# Fitting a nanobody to a proline-rich surface of peptidase M15

Prolines and a valine offer a binder nonpolar surface but no side chains to hydrogen bond with, while arginines call for polar partners. This site on peptidase M15 from Actinomycetes mixes the two, spread over helix, strand and loop, and a nanobody has to accommodate both at once. Nothing here rests on a binding measurement: every structure and outcome is computed.

Target sequence: MAGDQFLNATLEVKRKFIRRKAGEMGLTVTSEYRNDPNSFHGKNRAIDVAGAPAAMARFFRAFEPLAREKKGVRELFYDPVGAWDNFQRIPPVGGHSDHVHIAFDPPPTSS

Starting nanobody: EVQLVESGGGLVQAGGSLRLSCVASGIDISDNILAWYRQPPGNERDWVATIDVLWIAYADSVKGRFTVSRDNAKNTLYLQMNSLEPEDTATYYCWDVTVDIWGQGTLVTVSS

Computed backbone of the complex, before any changes:
Amino acid sequence: MAGDQFLNATLEVKRKFIRRKAGEMGLTVTSEYRNDPNSFHGKNRAIDVAGAPAAMARFFRAFEPLAREKKGVRELFYDPVGAWDNFQRIPPVGGHSDHVHIAFDPPPTSS
Amino acid sequence: EVQLVESGGGLVQAGGSLRLSCVASGIDISDNILAWYRQPPGNERDWVATIDVLWIAYADSVKGRFTVSRDNAKNTLYLQMNSLEPEDTATYYCWDVTVDIWGQGTLVTVSS
């Protein structure tokens, strides 16, 4: 899915795409919705995936352009490889050595 | 041929130190994301440390005891392990995350 296609997709289309990419890489979805209103998981805007380290790294790298280029990925965390928050590359945030966390935005208001 | 080769593993007493080396050939690792992992007997590989150009990060279980570094002139990644504990017993692997190449591992055994 091209960056503008992901950016403009509904939240449900984004979730389906993320789940499908995880499955293609042999990863398991380990978390989506949580009853935590202070997190993106509480807003149903985050997914955690887990599996082999190389598969998690490939998943992280596949979504990096969407975080870097402001194309709808708000957070992308995997401690062994790095972190993206609010479209900025940052040092690893901790607590993400055994899974990849991805948080995503609703589509922007159309113009 | 691209290879990563770990060395420096062995038997060490609890409280002791070891330095592991990971020598790369066929690739320049200077700008790459490099990681150490370990696999305790009967368990999955666990992340230990990562070194990038801009940052270094450690698993909580080794923070303050282990130090990752690299020597670009020797194309080598290091892991200095101090204050070793029996739970540090594992096969240690280096991983060039950028190009997705693993070494074959070096065994560290920490005896009580």

Numbering is sequential along each chain and follows no antibody scheme.

In the starting model, the binder's CDR2 meets the target's strands and loops. T50 lies against target P80 and hydrogen bonds to its backbone, D52 pairs with target R89, and W55 covers target V81, G82, P91 and P92. CDR3 faces the helical part, with W95 on target P53, A54 and A57, V97 at target R61 and V81, and D100 paired with target R58. Framework residues Y37, W47 and W102 also make contact.

Each trial mutates the best design so far, which I call the parent. Mutations always refer to the binder.

## Trial 1: T50->F

T50->F, in CDR2, is predicted to be a large step back from the parent. The threonine both touches target P80 and hydrogen bonds to its backbone. With phenylalanine, the binder has no reliable placement, so there are no new contacts to read. I suspect that the ring is too bulky here, and it also lacks the hydroxyl.

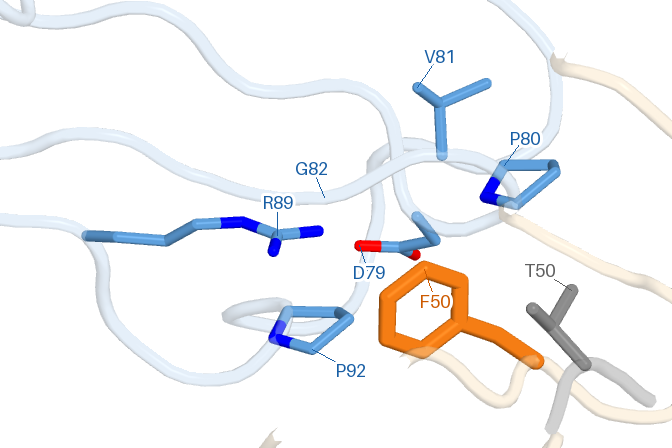
T50->F near target P80 and V81, with the old side chain in gray, the new one in orange and target residues in blue. These views use one predicted model apiece and draw its polar contacts as dashes; a bond that most other predictions lack is treated as absent in the text.

## Trial 2: L54->E

Carrying L54->E, the binder is predicted to hold the target more strongly than the parent does. Neither leucine nor glutamate at this CDR2 position makes a lasting contact with the target, so the contacts do not explain the gain. The variant becomes the parent.

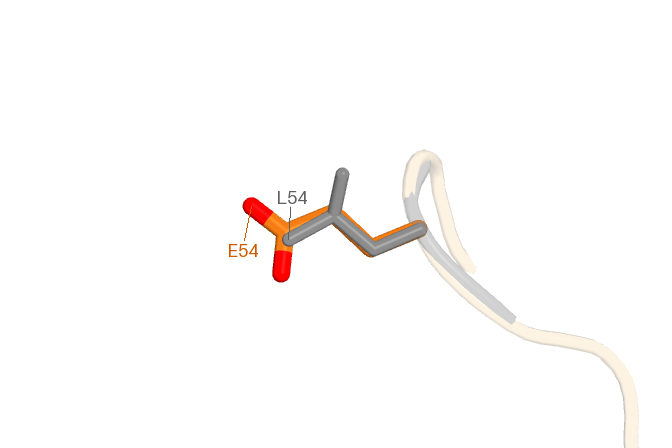
L54->E, with no target residue close enough to draw.

## Trial 3: T50->L and D100->P

Modelling T50->L with D100->P suggests much poorer binding. In the parent, T50 hydrogen bonds to the backbone of target P80, and D100 in CDR3 forms a salt bridge with target R58. Neither replacement side chain can do those jobs, and no dependable pose emerges. This trial alone cannot divide the blame.

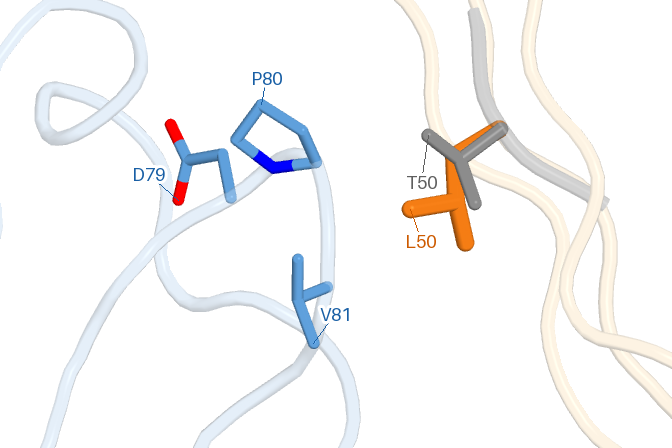
T50->L near target D79, P80 and V81, with the variant laid onto the parent's pose.

## Trial 4: T50->F and W95->K

My verdict on T50->F with W95->K, as predicted, is much worse. Besides altering the contact with target P80, this exchanges the CDR3 ring lying on target P53, A54 and A57 for a flexible cation. The model finds no convincing arrangement. Since T50->F does that by itself, we learn little about the lysine.

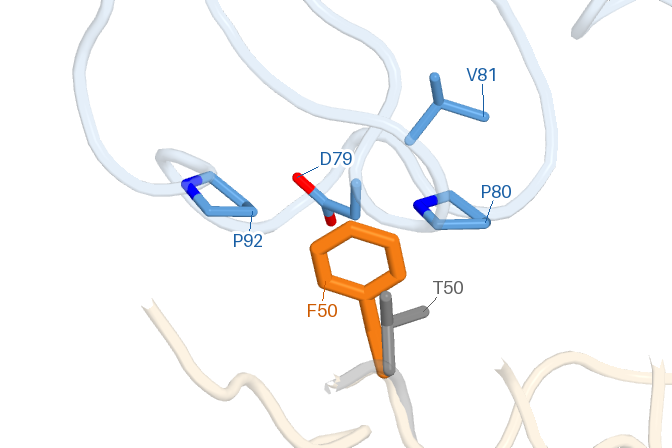
T50->F near target D79, P80, V81 and P92, with the variant superposed on the parent's pose.

## Trial 5: W95->D and V97->D

W95->D with V97->D is expected to weaken the complex greatly. In the parent, these CDR3 residues cover nonpolar surface, W95 on the target helix and V97 on target V81. The variant's position is uncertain. Burying carboxylates against that surface would plausibly be costly, though neither mutation is tested alone.

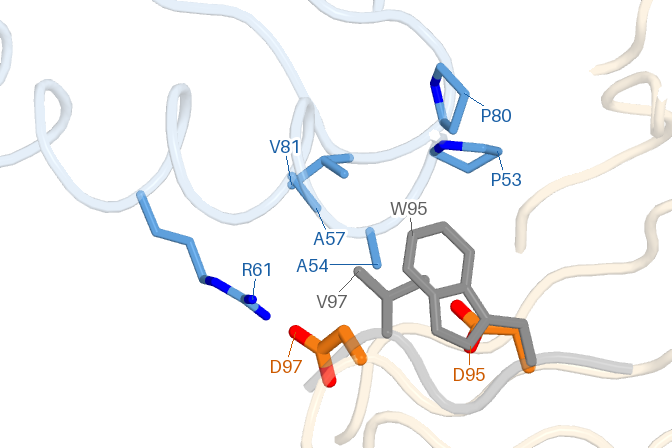
W95->D and V97->D near target P53, A54, A57, R61 and V81, overlaid on the parent's pose.

## Trial 6: T50->L

T50->L alone is a large predicted regression. Threonine's packing and hydrogen bond at target P80 again give way to an unresolved pose. Leucine is therefore enough to account for trial 3, leaving the effect of D100->P unknown. Like phenylalanine, it brings nonpolar bulk to a spot where the target backbone offers a polar partner.

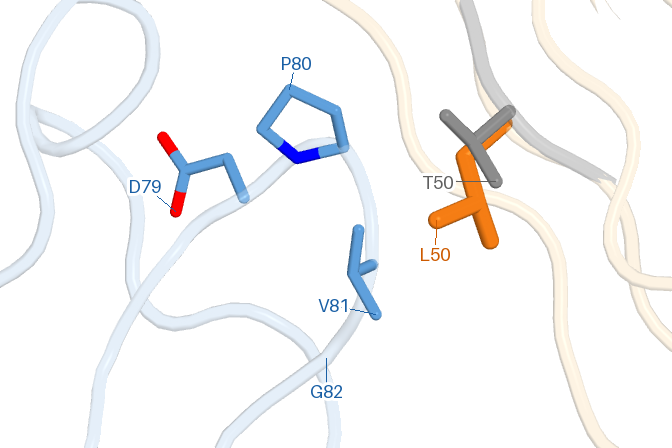
T50->L beside target D79, P80, V81 and G82.

## Trial 7: V97->R and D100->G

With V97->R and D100->G, the modelled interaction is far weaker than the parent's. V97 starts out touching target V81, with a backbone hydrogen bond to target R61, while D100 pairs with target R58. The variant cannot be placed with confidence. Adding a cation and removing an anion near these arginines may be unfavorable, but the two effects cannot be separated.

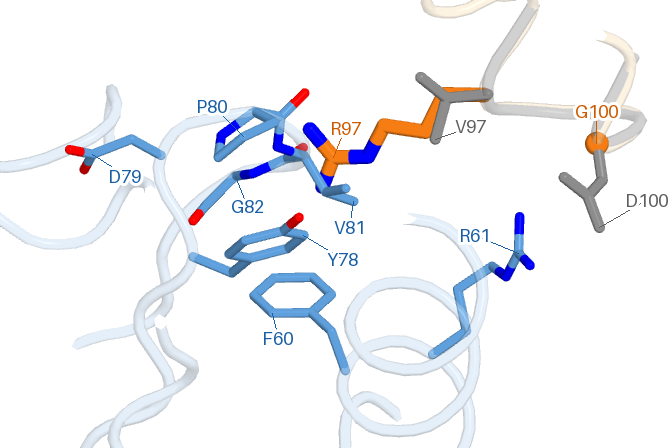
V97->R and D100->G, laid onto the parent's pose, with target residues including R61, P80 and V81.

## Trial 8: W55->M

The calculation for W55->M points to poorer binding. This CDR2 tryptophan spans target V81, G82, P91 and P92, whereas methionine keeps only P92. Binder W95 also loses contact with target A57. Methionine is hydrophobic, but a thin chain apparently cannot replace a broad, flat ring.

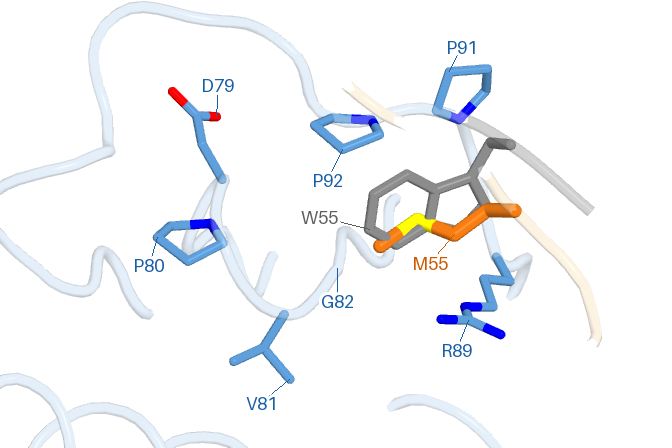
W55->M among target V81, G82, P91 and P92.

## Trial 9: T50->S

In short, T50->S is predicted to be much better. Serine keeps both the packing on target P80 and the hydrogen bond to its backbone, and I33 in the binder's CDR1 now reaches target V81. My reading is that removing threonine's methyl group lets the surfaces settle together while preserving the useful hydroxyl. This is the new parent.

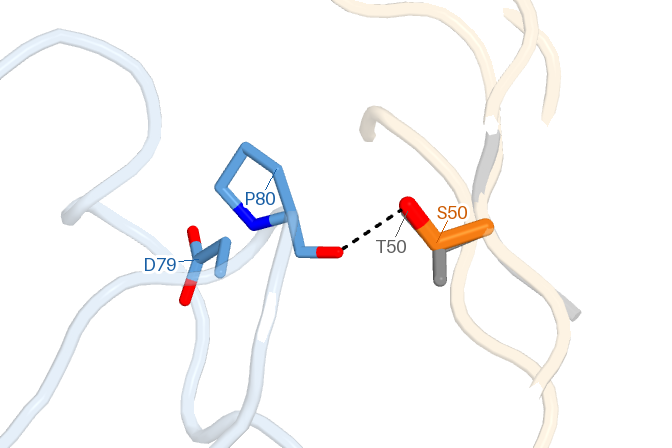
T50->S next to target D79 and P80.

## Trial 10: N32->E and T98->D

Together, N32->E and T98->D are expected to strengthen the complex. Position 32, in CDR1, makes no steady target contact before or after. In CDR3, T98 has none either, but D98 forms a salt bridge with target R61, and binder V97 regains a contact with target V81. The salt bridge is an attractive explanation, although the gain belongs to the pair. Both mutations are carried forward.

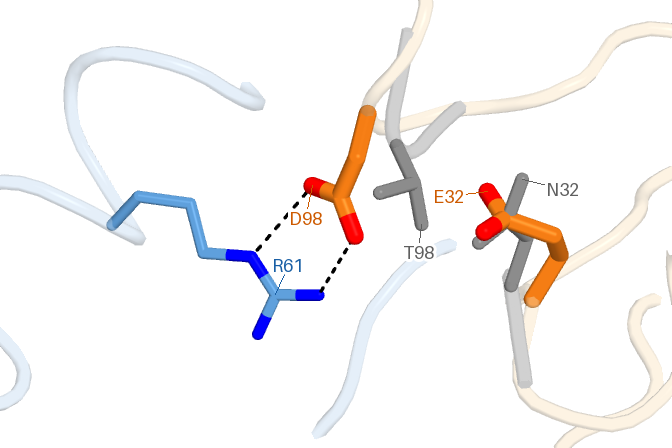
T98->D and N32->E, with target R61.

## Trial 11: W55->D

W55->D falls far behind the parent in the prediction. Aspartate makes a salt bridge with target R89 but gives up tryptophan's whole patch, from target V81 to P92. Binder D100 gains contact with target A54, while binder I33 and V97 lose target V81 and binder Y37 loses target P53. The ion pair seems a poor exchange for so much packing.

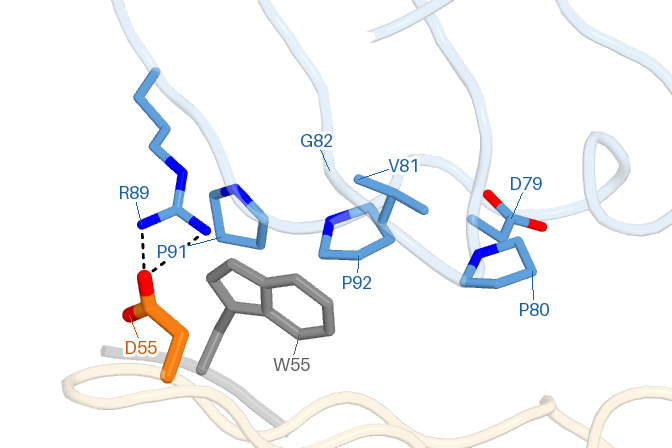
W55->D near target V81, G82, R89, P91 and P92.

## Trial 12: D98->P

Carrying D98->P, the binder has a weaker predicted interaction than the parent. The salt bridge with target R61 goes, and proline only grazes that arginine. This supports a real role for D98 in the model, with the caveat that proline also restricts the CDR3 backbone.

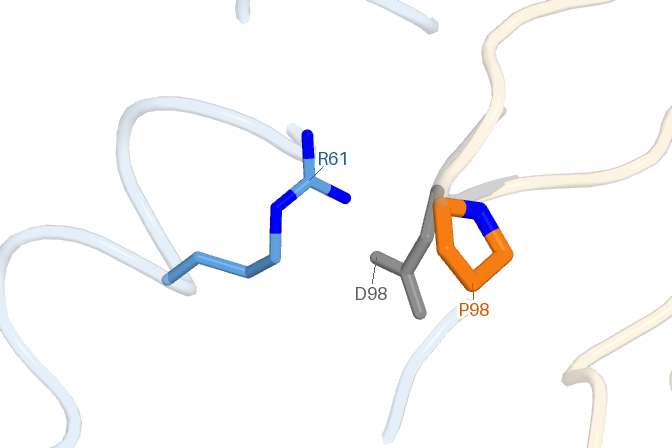
D98->P beside target R61.

## Trial 13: W55->I

Modelling W55->I suggests poorer binding. Isoleucine touches target R89 and P92 but misses V81, G82 and P91, which tryptophan covers. Binder I33 and V97 come off target V81 as well. Taken with methionine and aspartate, this suggests that nonpolar character limits the damage, but that the site needs the ring's breadth.

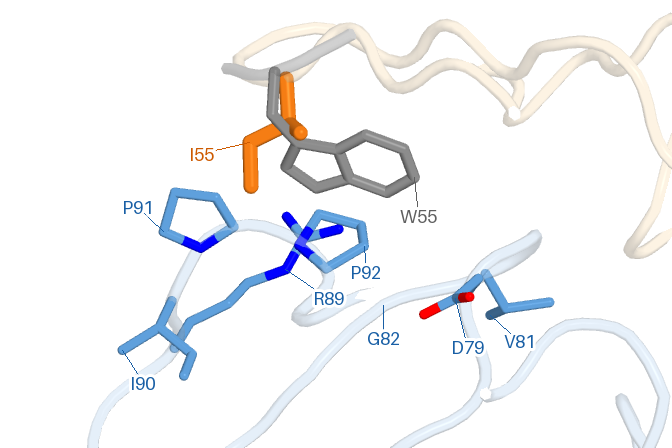
W55->I near target V81, G82, R89, P91 and P92.

## Trial 14: D100->Y

I would sum up the prediction for D100->Y as worse. In this parent, D100 no longer has its starting salt bridge and only brushes target A54 and R58. Tyrosine does pack against A54, so lost contacts hardly explain the result. Perhaps a negative charge near R58 helps even without a close pairing.

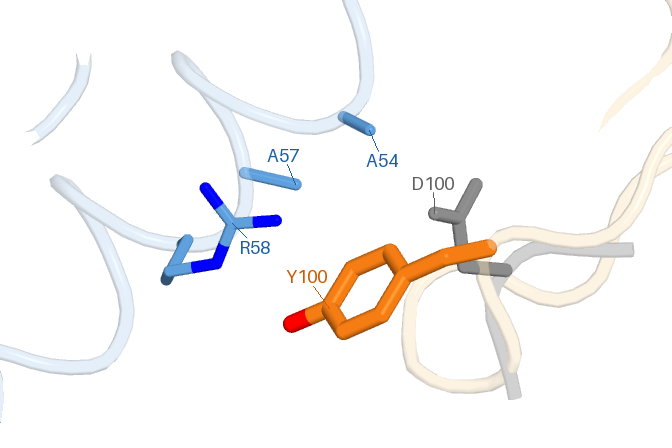
D100->Y beside target A54, A57 and R58.

## Trial 15: V99->T

V99->T is expected to leave the complex about as stable as before. Neither side chain at this CDR3 position engages the target consistently, though binder D100 picks up contact with target A54. Swapping a methyl for a hydroxyl away from the contact surface seems to matter little, and the parent keeps its valine.

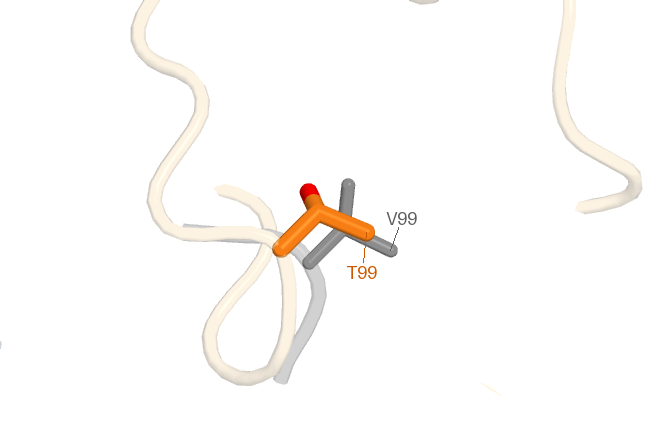
V99->T, with no target residue near enough to show.

## Trial 16: I33->Y

I33->Y, in CDR1, is a large predicted setback. Isoleucine rests on target V81, and tyrosine keeps that contact, reaches target R61 and hydrogen bonds to target R89. However, binder W55 and V97 both lose V81, with W55 picking up target R89 and I90. The larger ring may win its contacts by displacing neighbors that were better placed.

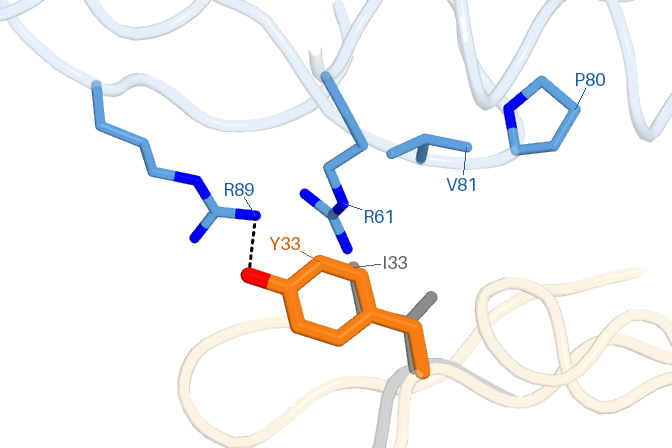
I33->Y among target R61, P80, V81 and R89.

## Trial 17: A57->S

With A57->S in CDR2, the computed interaction is weaker than the parent's. Serine touches target P92 just as alanine does, but nearby binder W55 loses both target V81 and P92. The added hydroxyl gains no hydrogen bond to the target, and it may disturb the seating of the tryptophan.

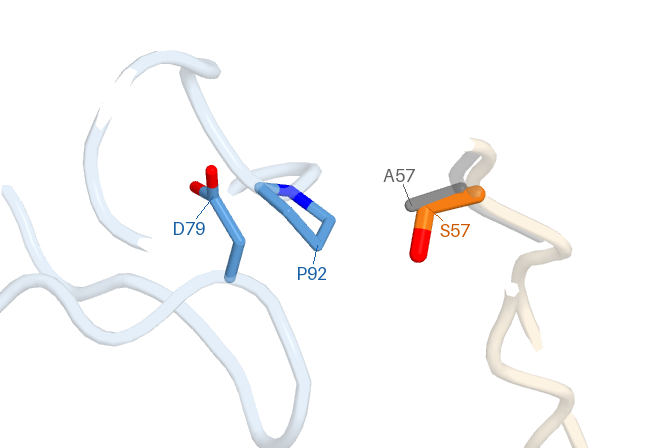
Binder A57->S near target D79 and P92.

## Trial 18: S50->K

The model for S50->K suggests poorer binding. Lysine still packs on target P80, but the hydrogen bond moves from the backbone of P80 to that of V81. Binder W55 and V97 lose target V81, and W55 gains target I90. Being flexible and able to donate a hydrogen bond may let lysine keep a pose where leucine and phenylalanine cannot, while its length still unsettles the neighbors.

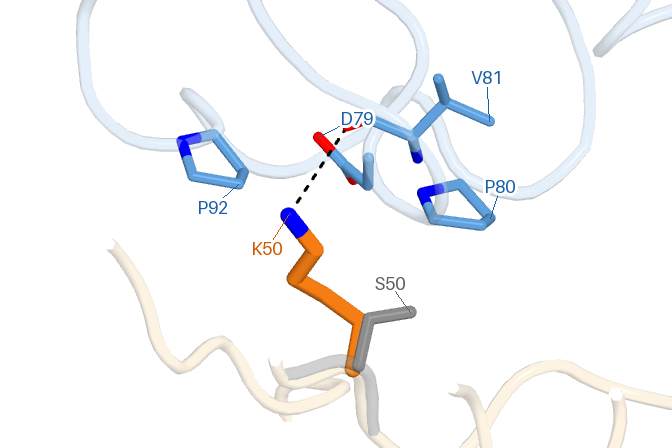
S50->K near target D79, P80, V81 and P92.

## The resulting design

The best design is the one from trial 10, carrying N32->E, T50->S, L54->E and T98->D. It is predicted to bind far better than the starting nanobody, and its interface is modelled with confidence.

Final nanobody: EVQLVESGGGLVQAGGSLRLSCVASGIDISDEILAWYRQPPGNERDWVASIDVEWIAYADSVKGRFTVSRDNAKNTLYLQMNSLEPEDTATYYCWDVDVDIWGQGTLVTVSS

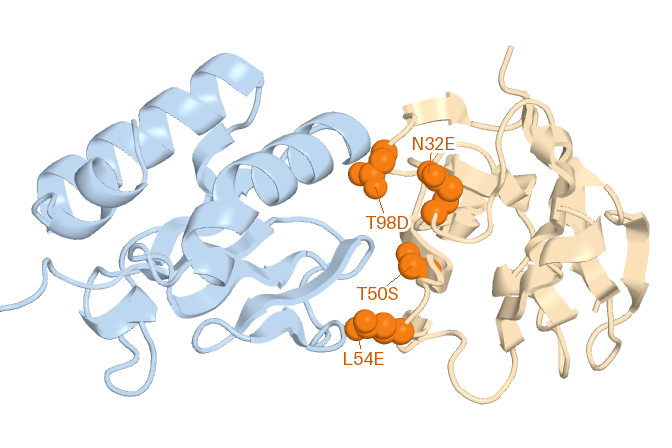
The whole final complex, with the target in pale blue, the binder in pale orange and side chains that differ from the start as orange spheres.

## What this target wants

The predictions favor close packing around target P80 and V81. Binder position 50 does best with a small hydroxyl side chain that bonds to the P80 backbone, serine more so than threonine. Position 55 favors tryptophan, spanning target V81 to P92, with alanine at binder position 57 beside it. Binder I33 and V97 complete the nonpolar cover of V81.

Binder W95 lies on the target helix, Y37 and W102 on target P53, and W47 on target D79, P80 and S97. These aromatics appear to carry much of the interface, but none is tested alone.

Acidic side chains suit the target's arginines, with binder D52 at R89 and D98 at R61, and aspartate is preferred to tyrosine at position 100. E54 is favored for reasons the contacts do not reveal, and the contribution of E32 is unresolved.

The predictions argue against bulk at binder positions 50 and 33, a smaller or charged replacement for W55, serine at 57 and proline at 98. Above all, they discourage gaining a salt bridge or hydrogen bond at the expense of the packing around target V81.